User: The target is a DUF892 family protein.

Target sequence: MDANLINPANSEVIKEHFVHHLNRIYFGKRYLQKHLPDLNKLSSFKKLKQGLDETWEDVNKQVKRIEKIYDLIDAQPAKENCVPIITVFKDAFEPQEYGLQSTLLNDIDIILYLQLLEHINMTSYRMLKILAANMGKTEVEQLLLESFDESSDNDKLFVMIADEYVQLRHNN

Starting binder: MDFERMTMSELIDVVARAYAASDRGDPAASGITPDERRDARRVLFRRTKGEEELSAVIAAINRLARR

Computed backbone of the complex, before any changes:
């Protein structure tokens, strides 16, 4: 008797968890892909606008990698609203509330929430990599690692931007 | 350009020069493209271990870029 036939549900359960968490980050990334340019319009700090453009390019690459992952595991995106990224973004940046704040506070708030979003991304990619390893999907693991590395770089970039922003205000 | 072969000090200088040129409105003066600046930064940040080293690296970049 094949051991897999004795307990066949375990590999399907792992795949179901993987797809569920992949859907969450996929829809979150699609939301950021659409809305990061709007956030760029709110910033008055040149270095932050450049960082937002670079982050947007990374989001585009990550969306393509996630779509390749769906193909590699023979799965499809599910249309559901399980997106921590969307919730954080909407809570922080609702246009009517945000437009009432000063431009100085807007830039530092933007930086703070972008770092929070990158940590959500890093956590999601790390968990997905653990699940992919248990599925024996080496190419999927590599794609998730590349996306994790991009998110980690963007987080550090925002630290660099914040440091400059604060230093310019301090030296006045 | 092969940023993986550069030392940390060389990478800090390349990244700082690229940001300084961009801040002056002349990004071409740095001798690298915006994509190359990003690649150099990624190599540098990947090699940076821990919050203390990251803070020192960022401070060095920002200080050199302001000169």
């Amino acid at each position: 008797m094949d051991a897999n036939l004795i307990n066949p549900a375990n590999s399907e359960v792992i795949k179901e968890h993987f797809v569920h968490h992949l859907n969450r980050i996929y829809f979150g990334k699609r939301y950021l892909q659409k809305h990061l340019p709007d956030l760029n319009k709110l910033s008055s700090f040149k270095k932050l606008k450049q960082g937002l453009d670079e982050t947007w390019e990374d989001v585009n690459k990550q969306v393509k990698r996630i779509e390749k992952i769906y193909d590699l595991i023979d799965a499809q995106p599910a249309k559901e609203n399980c997106v921590p990224i969307i919730t954080v973004f909407k809570d922080a940046f609702e246009p009517q509330e945000y437009g009432l704040q000063s431009t100085l506070l807007n830039d530092i708030d933007i930086i703070l929430y972008l770092q929070l979003l990158e940590h959500i991304n890093m956590t999601s990619y790390r968990m997905l990599k653990i699940l992919a390893a248990n599925m024996g999907k080496t190419e999927v693991e590599q794609l998730l690692l590349e996306s994790f590395d991009e998110s980690s770089d963007n987080d550090k970039l925002f630290v660099m931007i914040a440091d400059e922003y604060v230093q310019l205000r301090h030296n006045n | 350009m092969d940023f993986e072969r550069m030392t940390m000090s060389e990478l800090i200088d390349v990244v700082a020069r690229a940001y300084a040129a961009s801040d002056r409105g002349d990004p071409a003066a740095s001798g690298i493209t915006p994509d190359e600046r990003r690649d150099a930064r990624r190599v540098l940040f990947r090699r940076t271990k821990g919050e203390e080293e990251l803070s020192a690296v960022i401070a060095a970049i920002n200080r050199l870029a302001r000169r």

Reply: All structures and binding outcomes here are computational estimates, and none has been measured.

User: Does combining D23R, R38E and F45H weaken binding?

Reply: Yes, predicted binding falls sharply, with no reliable bound pose. In the starting binder, D23 on helix 1 forms a salt bridge with target K47. On helix 2, R38 pairs with target E57 and D58, while F45 rests against target K156 and M160. Two charge reversals and a more polar ring could each hurt, so the cause is unresolved. The starting design remains the current lead.

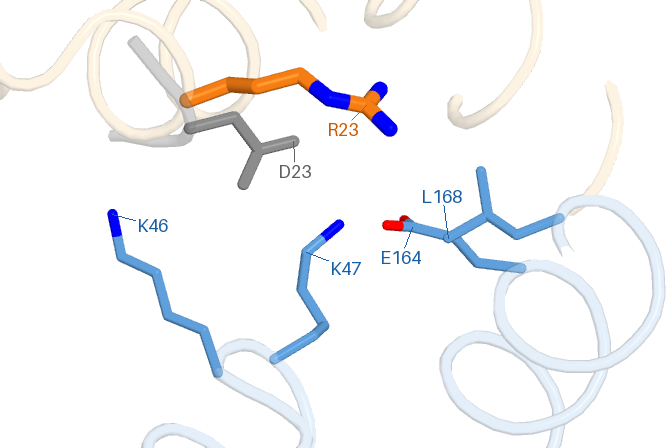
D23R overlaid on the earlier pose near target K46, K47 and E164, with the old side chain gray, the new one orange and target residues blue. Only one of the repeated predictions is pictured each time, with dashes for its possible hydrogen bonds; the description keeps to bonds found in a majority of the models.

User: True or false: N62H makes the binder weaker.

Reply: False; its predicted binding barely shifts. On binder helix 3, N62 hydrogen-bonds to target D163 and the backbone of M160. Histidine keeps the D163 bond and trades the other for packing against target M160, D163 and E164. The exchange seems even, and the substitution is not kept.

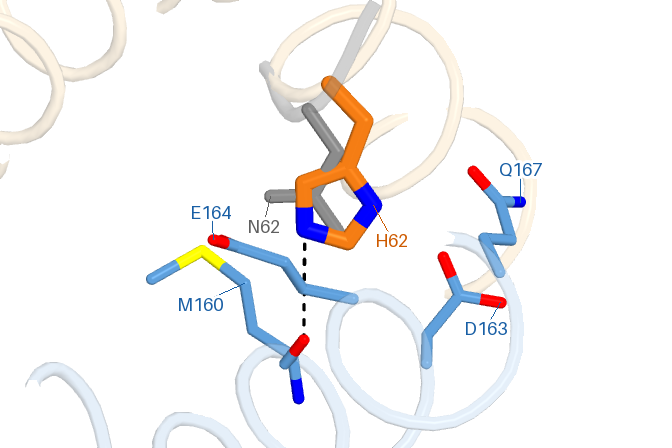
N62H beside target M160, D163 and E164.

User: Do R41K, F45Y and I61A make a better or a worse binder?

Reply: A much worse one, by prediction, with no dependable pose. Binder R41, on helix 2, bridges target E54 and D153 and lies against L157; lysine keeps its charge but has less reach. Tyrosine adds a hydroxyl to the binder's F45 ring, and alanine trims I61, which touches target M160 from helix 3. Their effects cannot be separated here.

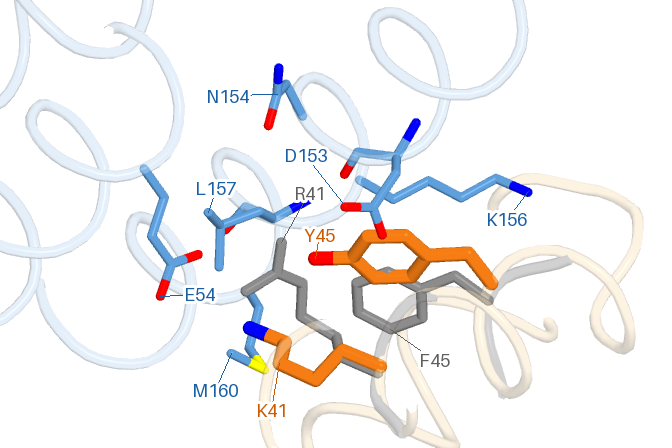
F45Y and R41K overlaid on the earlier pose near target E54, D153 and M160.

User: Does the set R41N, F45Y and I58L weaken binding?

Reply: Yes, the modelled loss is large, and the complex becomes uncertain. Asparagine is short and neutral, so it cannot reproduce the salt bridges of binder R41. Leucine reshapes binder I58, which sits on helix 3 against target V159, M160 and D163. With the ring at binder position 45 also altered, no single cause stands out.

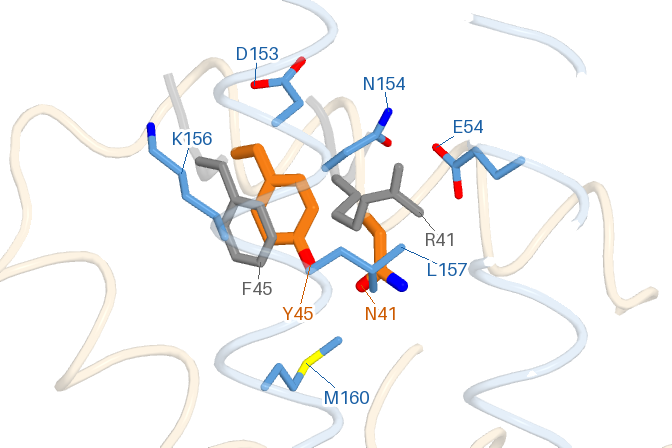
F45Y and R41N near target E54, D153 and M160.

User: True or false: R42Y, F45W and I58L make the binder weaker.

Reply: True, it is predicted to be far weaker, with no trustworthy placement. Binder R42, on helix 2, forms salt bridges with target D58 and D153 that tyrosine cannot make. The larger tryptophan and differently branched leucine might also fit poorly around target M160.

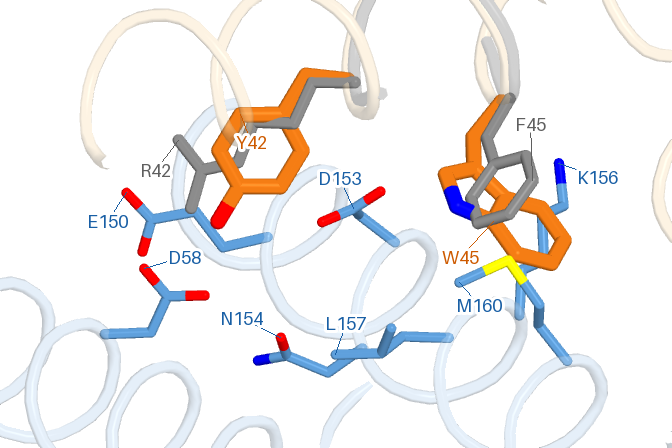
R42Y and F45W overlaid on the earlier pose near target D58, D153 and M160.

User: Is the binder better or worse with R37F, R42H and R66S?

Reply: Neither; predicted binding stays comparable. On binder helix 2, F37 lies against target E54, replacing arginine's salt bridge. Binder H42 exchanges salt bridges for hydrogen bonds to target D58 and D153, and also touches E150. Binder R66, on helix 3, only grazes target Q167, and serine makes no lasting contact. Among other shifts, binder R41 loses its bridge to target D153 but hydrogen-bonds to N154. The new contacts plausibly offset the lost ones, and the current lead stands.

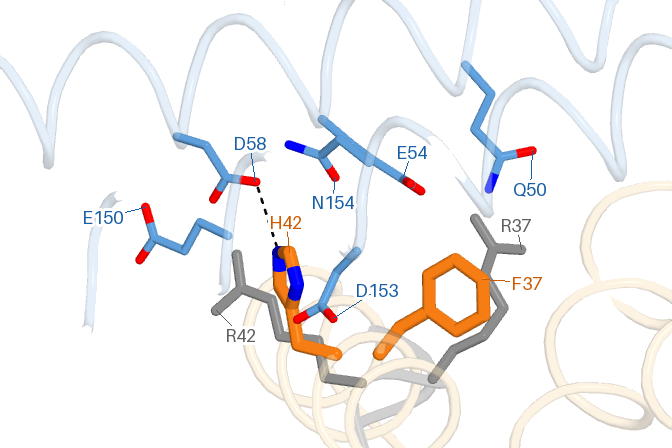
R42H and R37F near target E54, D58 and D153.

User: Do F45L, I61R and N62K weaken binding?

Reply: Yes, heavily in the prediction, which finds no convincing pose. All three original binder residues contact target M160. Removing a ring and placing two long, charged side chains beside that methionine may spoil a largely nonpolar patch, though none of these substitutions is tested alone.

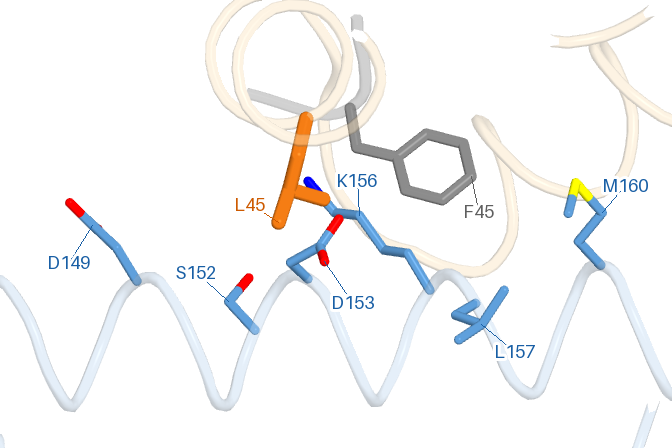
F45L overlaid on the earlier pose near target K156, L157 and M160.

User: True or false: R41E alone makes the binder weaker.

Reply: True, it is expected to be much weaker, and no pose is well supported. This isolates binder R41. Losing its particular fit against target E54, D153 and L157 is the likely cause, and a glutamate facing two acids may add repulsion.

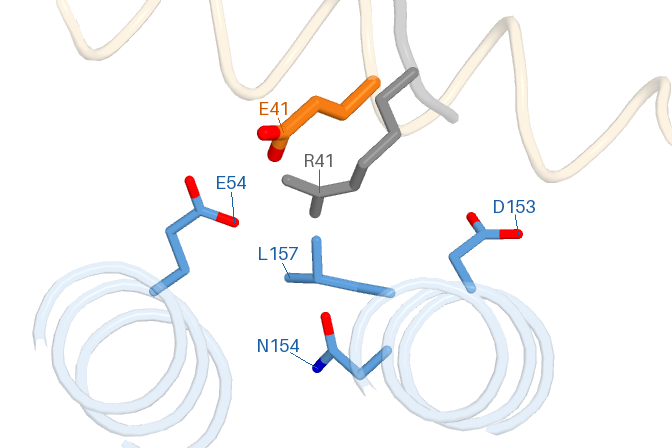
R41E near target E54, D153 and L157.

User: Do S22H, R42H and F45Y leave a better or a worse binder?

Reply: A far worse one, as modelled, without a reliable complex. Binder S22, on helix 1, hydrogen-bonds to target Q50 and makes a backbone hydrogen bond with K46; histidine may be too bulky there. Since R42H is tolerated in another combination, suspicion leans toward S22H or F45Y.

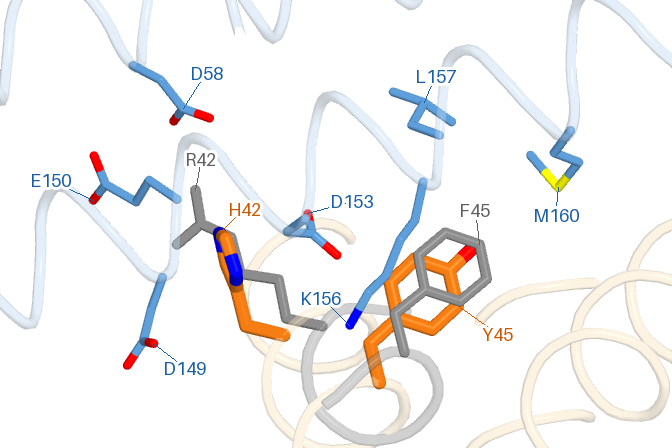
F45Y and R42H near target D58, D153 and M160.

User: Does combining R41N, L54Q and R66Y weaken binding?

Reply: Yes, predicted binding drops steeply, leaving the pose unresolved. Losing binder R41 could be enough. Glutamine also puts a polar group where binder L54, on helix 3, leans against target K156, while binder R66 has little contact to lose.

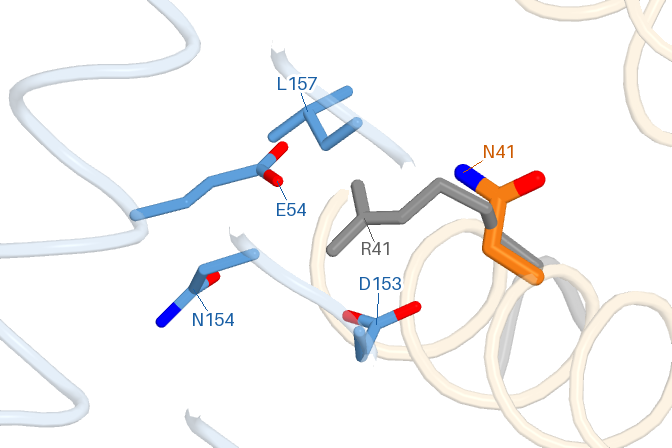
R41N overlaid on the earlier pose near target E54, D153 and L157.

User: True or false: S55M makes the binder weaker.

Reply: False, it is predicted to become stronger. Binder S55, on helix 3, has no lasting contact with the target, whereas methionine reaches target V159. The longer nonpolar side chain probably extends the hydrophobic patch around binder I58. This variant becomes the current lead.

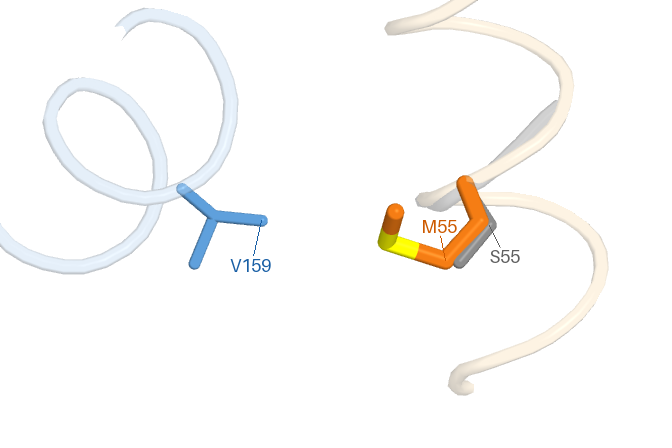
S55M beside target V159.

User: Do D23F, R37M and I58V make that lead better or worse?

Reply: Worse, according to the prediction. Binder F23 rests against target K47, but loses the backbone hydrogen bond with K46 that D23 makes in the current lead. Binder M37 only brushes target E54, giving up a salt bridge. The shorter binder V58 still meets target M160 and D163 but no longer V159. Any of these losses may contribute, and the S55M design stays ahead.

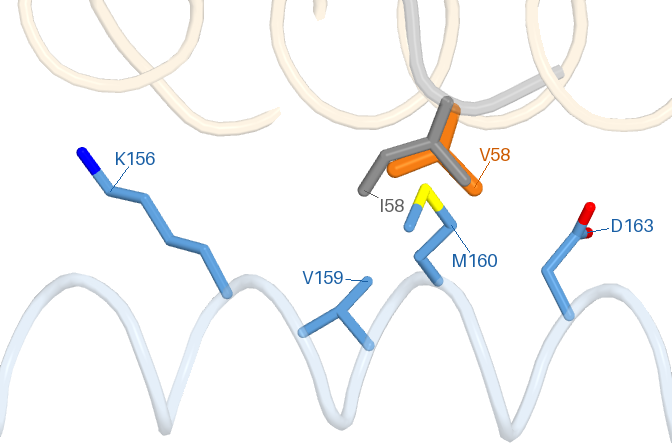
I58V near target V159, M160 and D163.

User: Does R41F weaken binding?

Reply: Yes, by a wide computed margin, with no credible pose. Phenylalanine could in principle cover target L157, but cannot pair with E54 or D153. Nonpolar bulk appears to be no replacement for the binder's arginine.

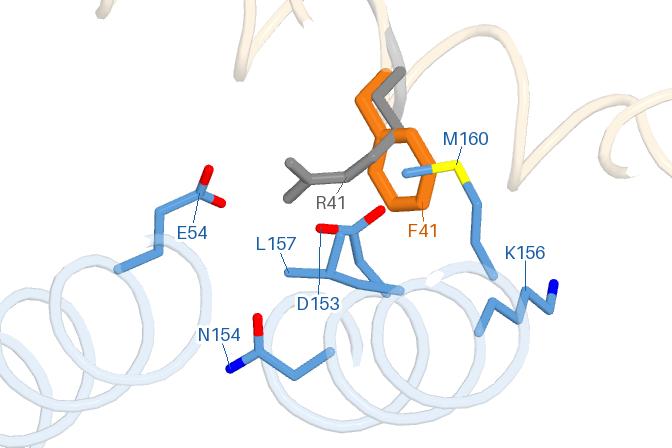
R41F overlaid on the earlier pose near target E54, D153 and L157.

User: True or false: R41K on its own makes the binder weaker.

Reply: True, the prediction is far weaker, again without a dependable pose. Lysine preserves the positive charge, so charge alone is not enough at binder position 41. The inference is that the site needs arginine's reach and its flat guanidinium group, which can donate hydrogen bonds in several directions.

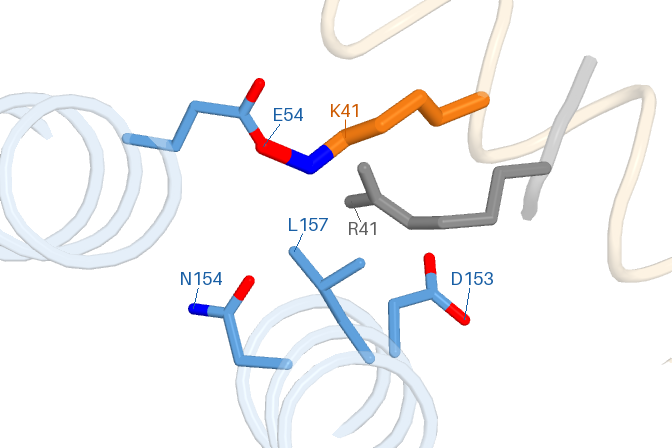
R41K near target E54, D153 and L157.

User: Is the binder better or worse with Y19F, R41I and L54V?

Reply: Much worse in the model, which cannot place it reliably. Binder Y19, on helix 1, lies against target K47 and M160, and phenylalanine removes its hydroxyl. Valine shortens the binder side chain facing target K156. Losing binder R41 could explain the result alone, so little can be said about the other two.

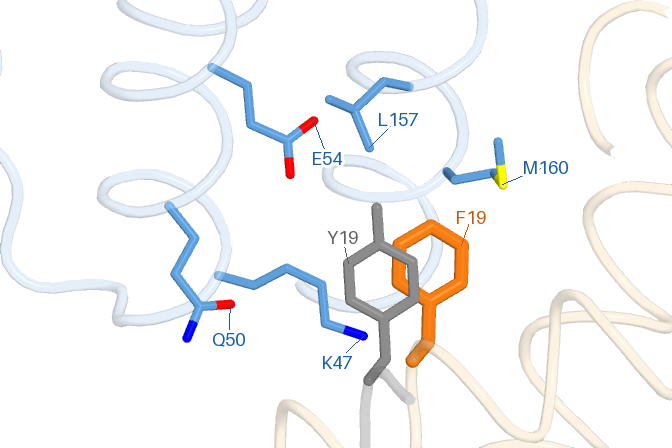
Y19F near target K47, Q50 and M160.

User: Do A16G, A65S and R67Q weaken binding?

Reply: No, they are predicted to strengthen it. On binder helix 3, S65 gains a hydrogen bond to target K47 that alanine's side chain cannot make. Binder position 16, on helix 1, and position 67, at the tail, have no lasting target contact before or after. The new bond is a plausible explanation, but no variant isolates it. All three substitutions join S55M in the current lead.

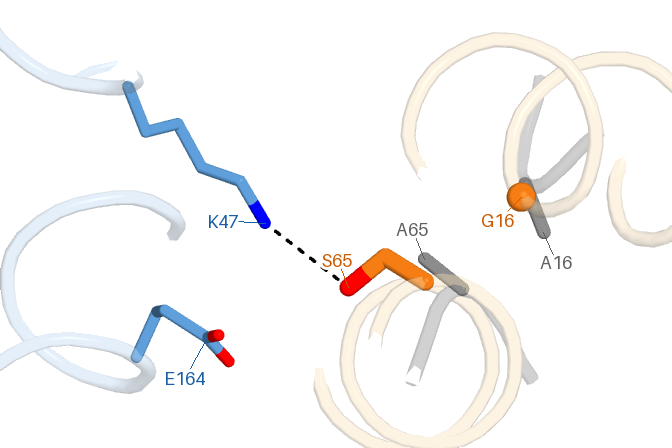
A65S and A16G, with target K47 and E164.

User: Which design is best overall?

Reply: The one carrying A16G, S55M, A65S and R67Q. It is predicted to bind far better than the start, and its modelled interface is confident.

Final binder: MDFERMTMSELIDVVGRAYAASDRGDPAASGITPDERRDARRVLFRRTKGEEELMAVIAAINRLSRQ

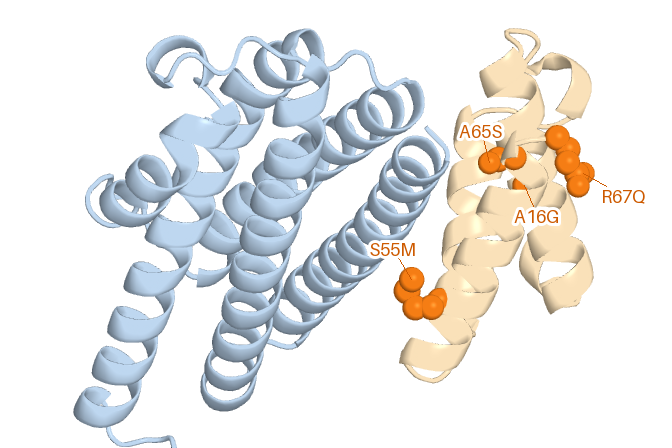
The whole final complex, with the target pale blue, the binder pale orange and side chains that differ from the start as orange spheres.

User: What does this target want from a binder?

Reply: The predictions favor arginines on binder helix 2 facing the target's acidic E54, E57, D58 and D153. The clearest requirement is binder R41, which in the final model pairs with target E54 and lies against L157. Binder R37, R38 and R42 add salt bridges, although F37 and H42 are tolerated together.

Beside that, they favor nonpolar cover for target K156, V159 and M160, supplied by binder Y19, F45, L54, M55, I58 and I61. Methionine at 55 is the one gain traced to a single substitution. Around the rim, they favor hydrogen-bonding side chains: binder S22 for target Q50, N62 or H62 for target D163, and probably S65 for target K47.

Above all, they argue against replacing binder R41, even with lysine. Altering binder F45, trimming I58 or I61, or reversing the charges of D23 and R38 also looks risky, though that evidence comes only from combined substitutions.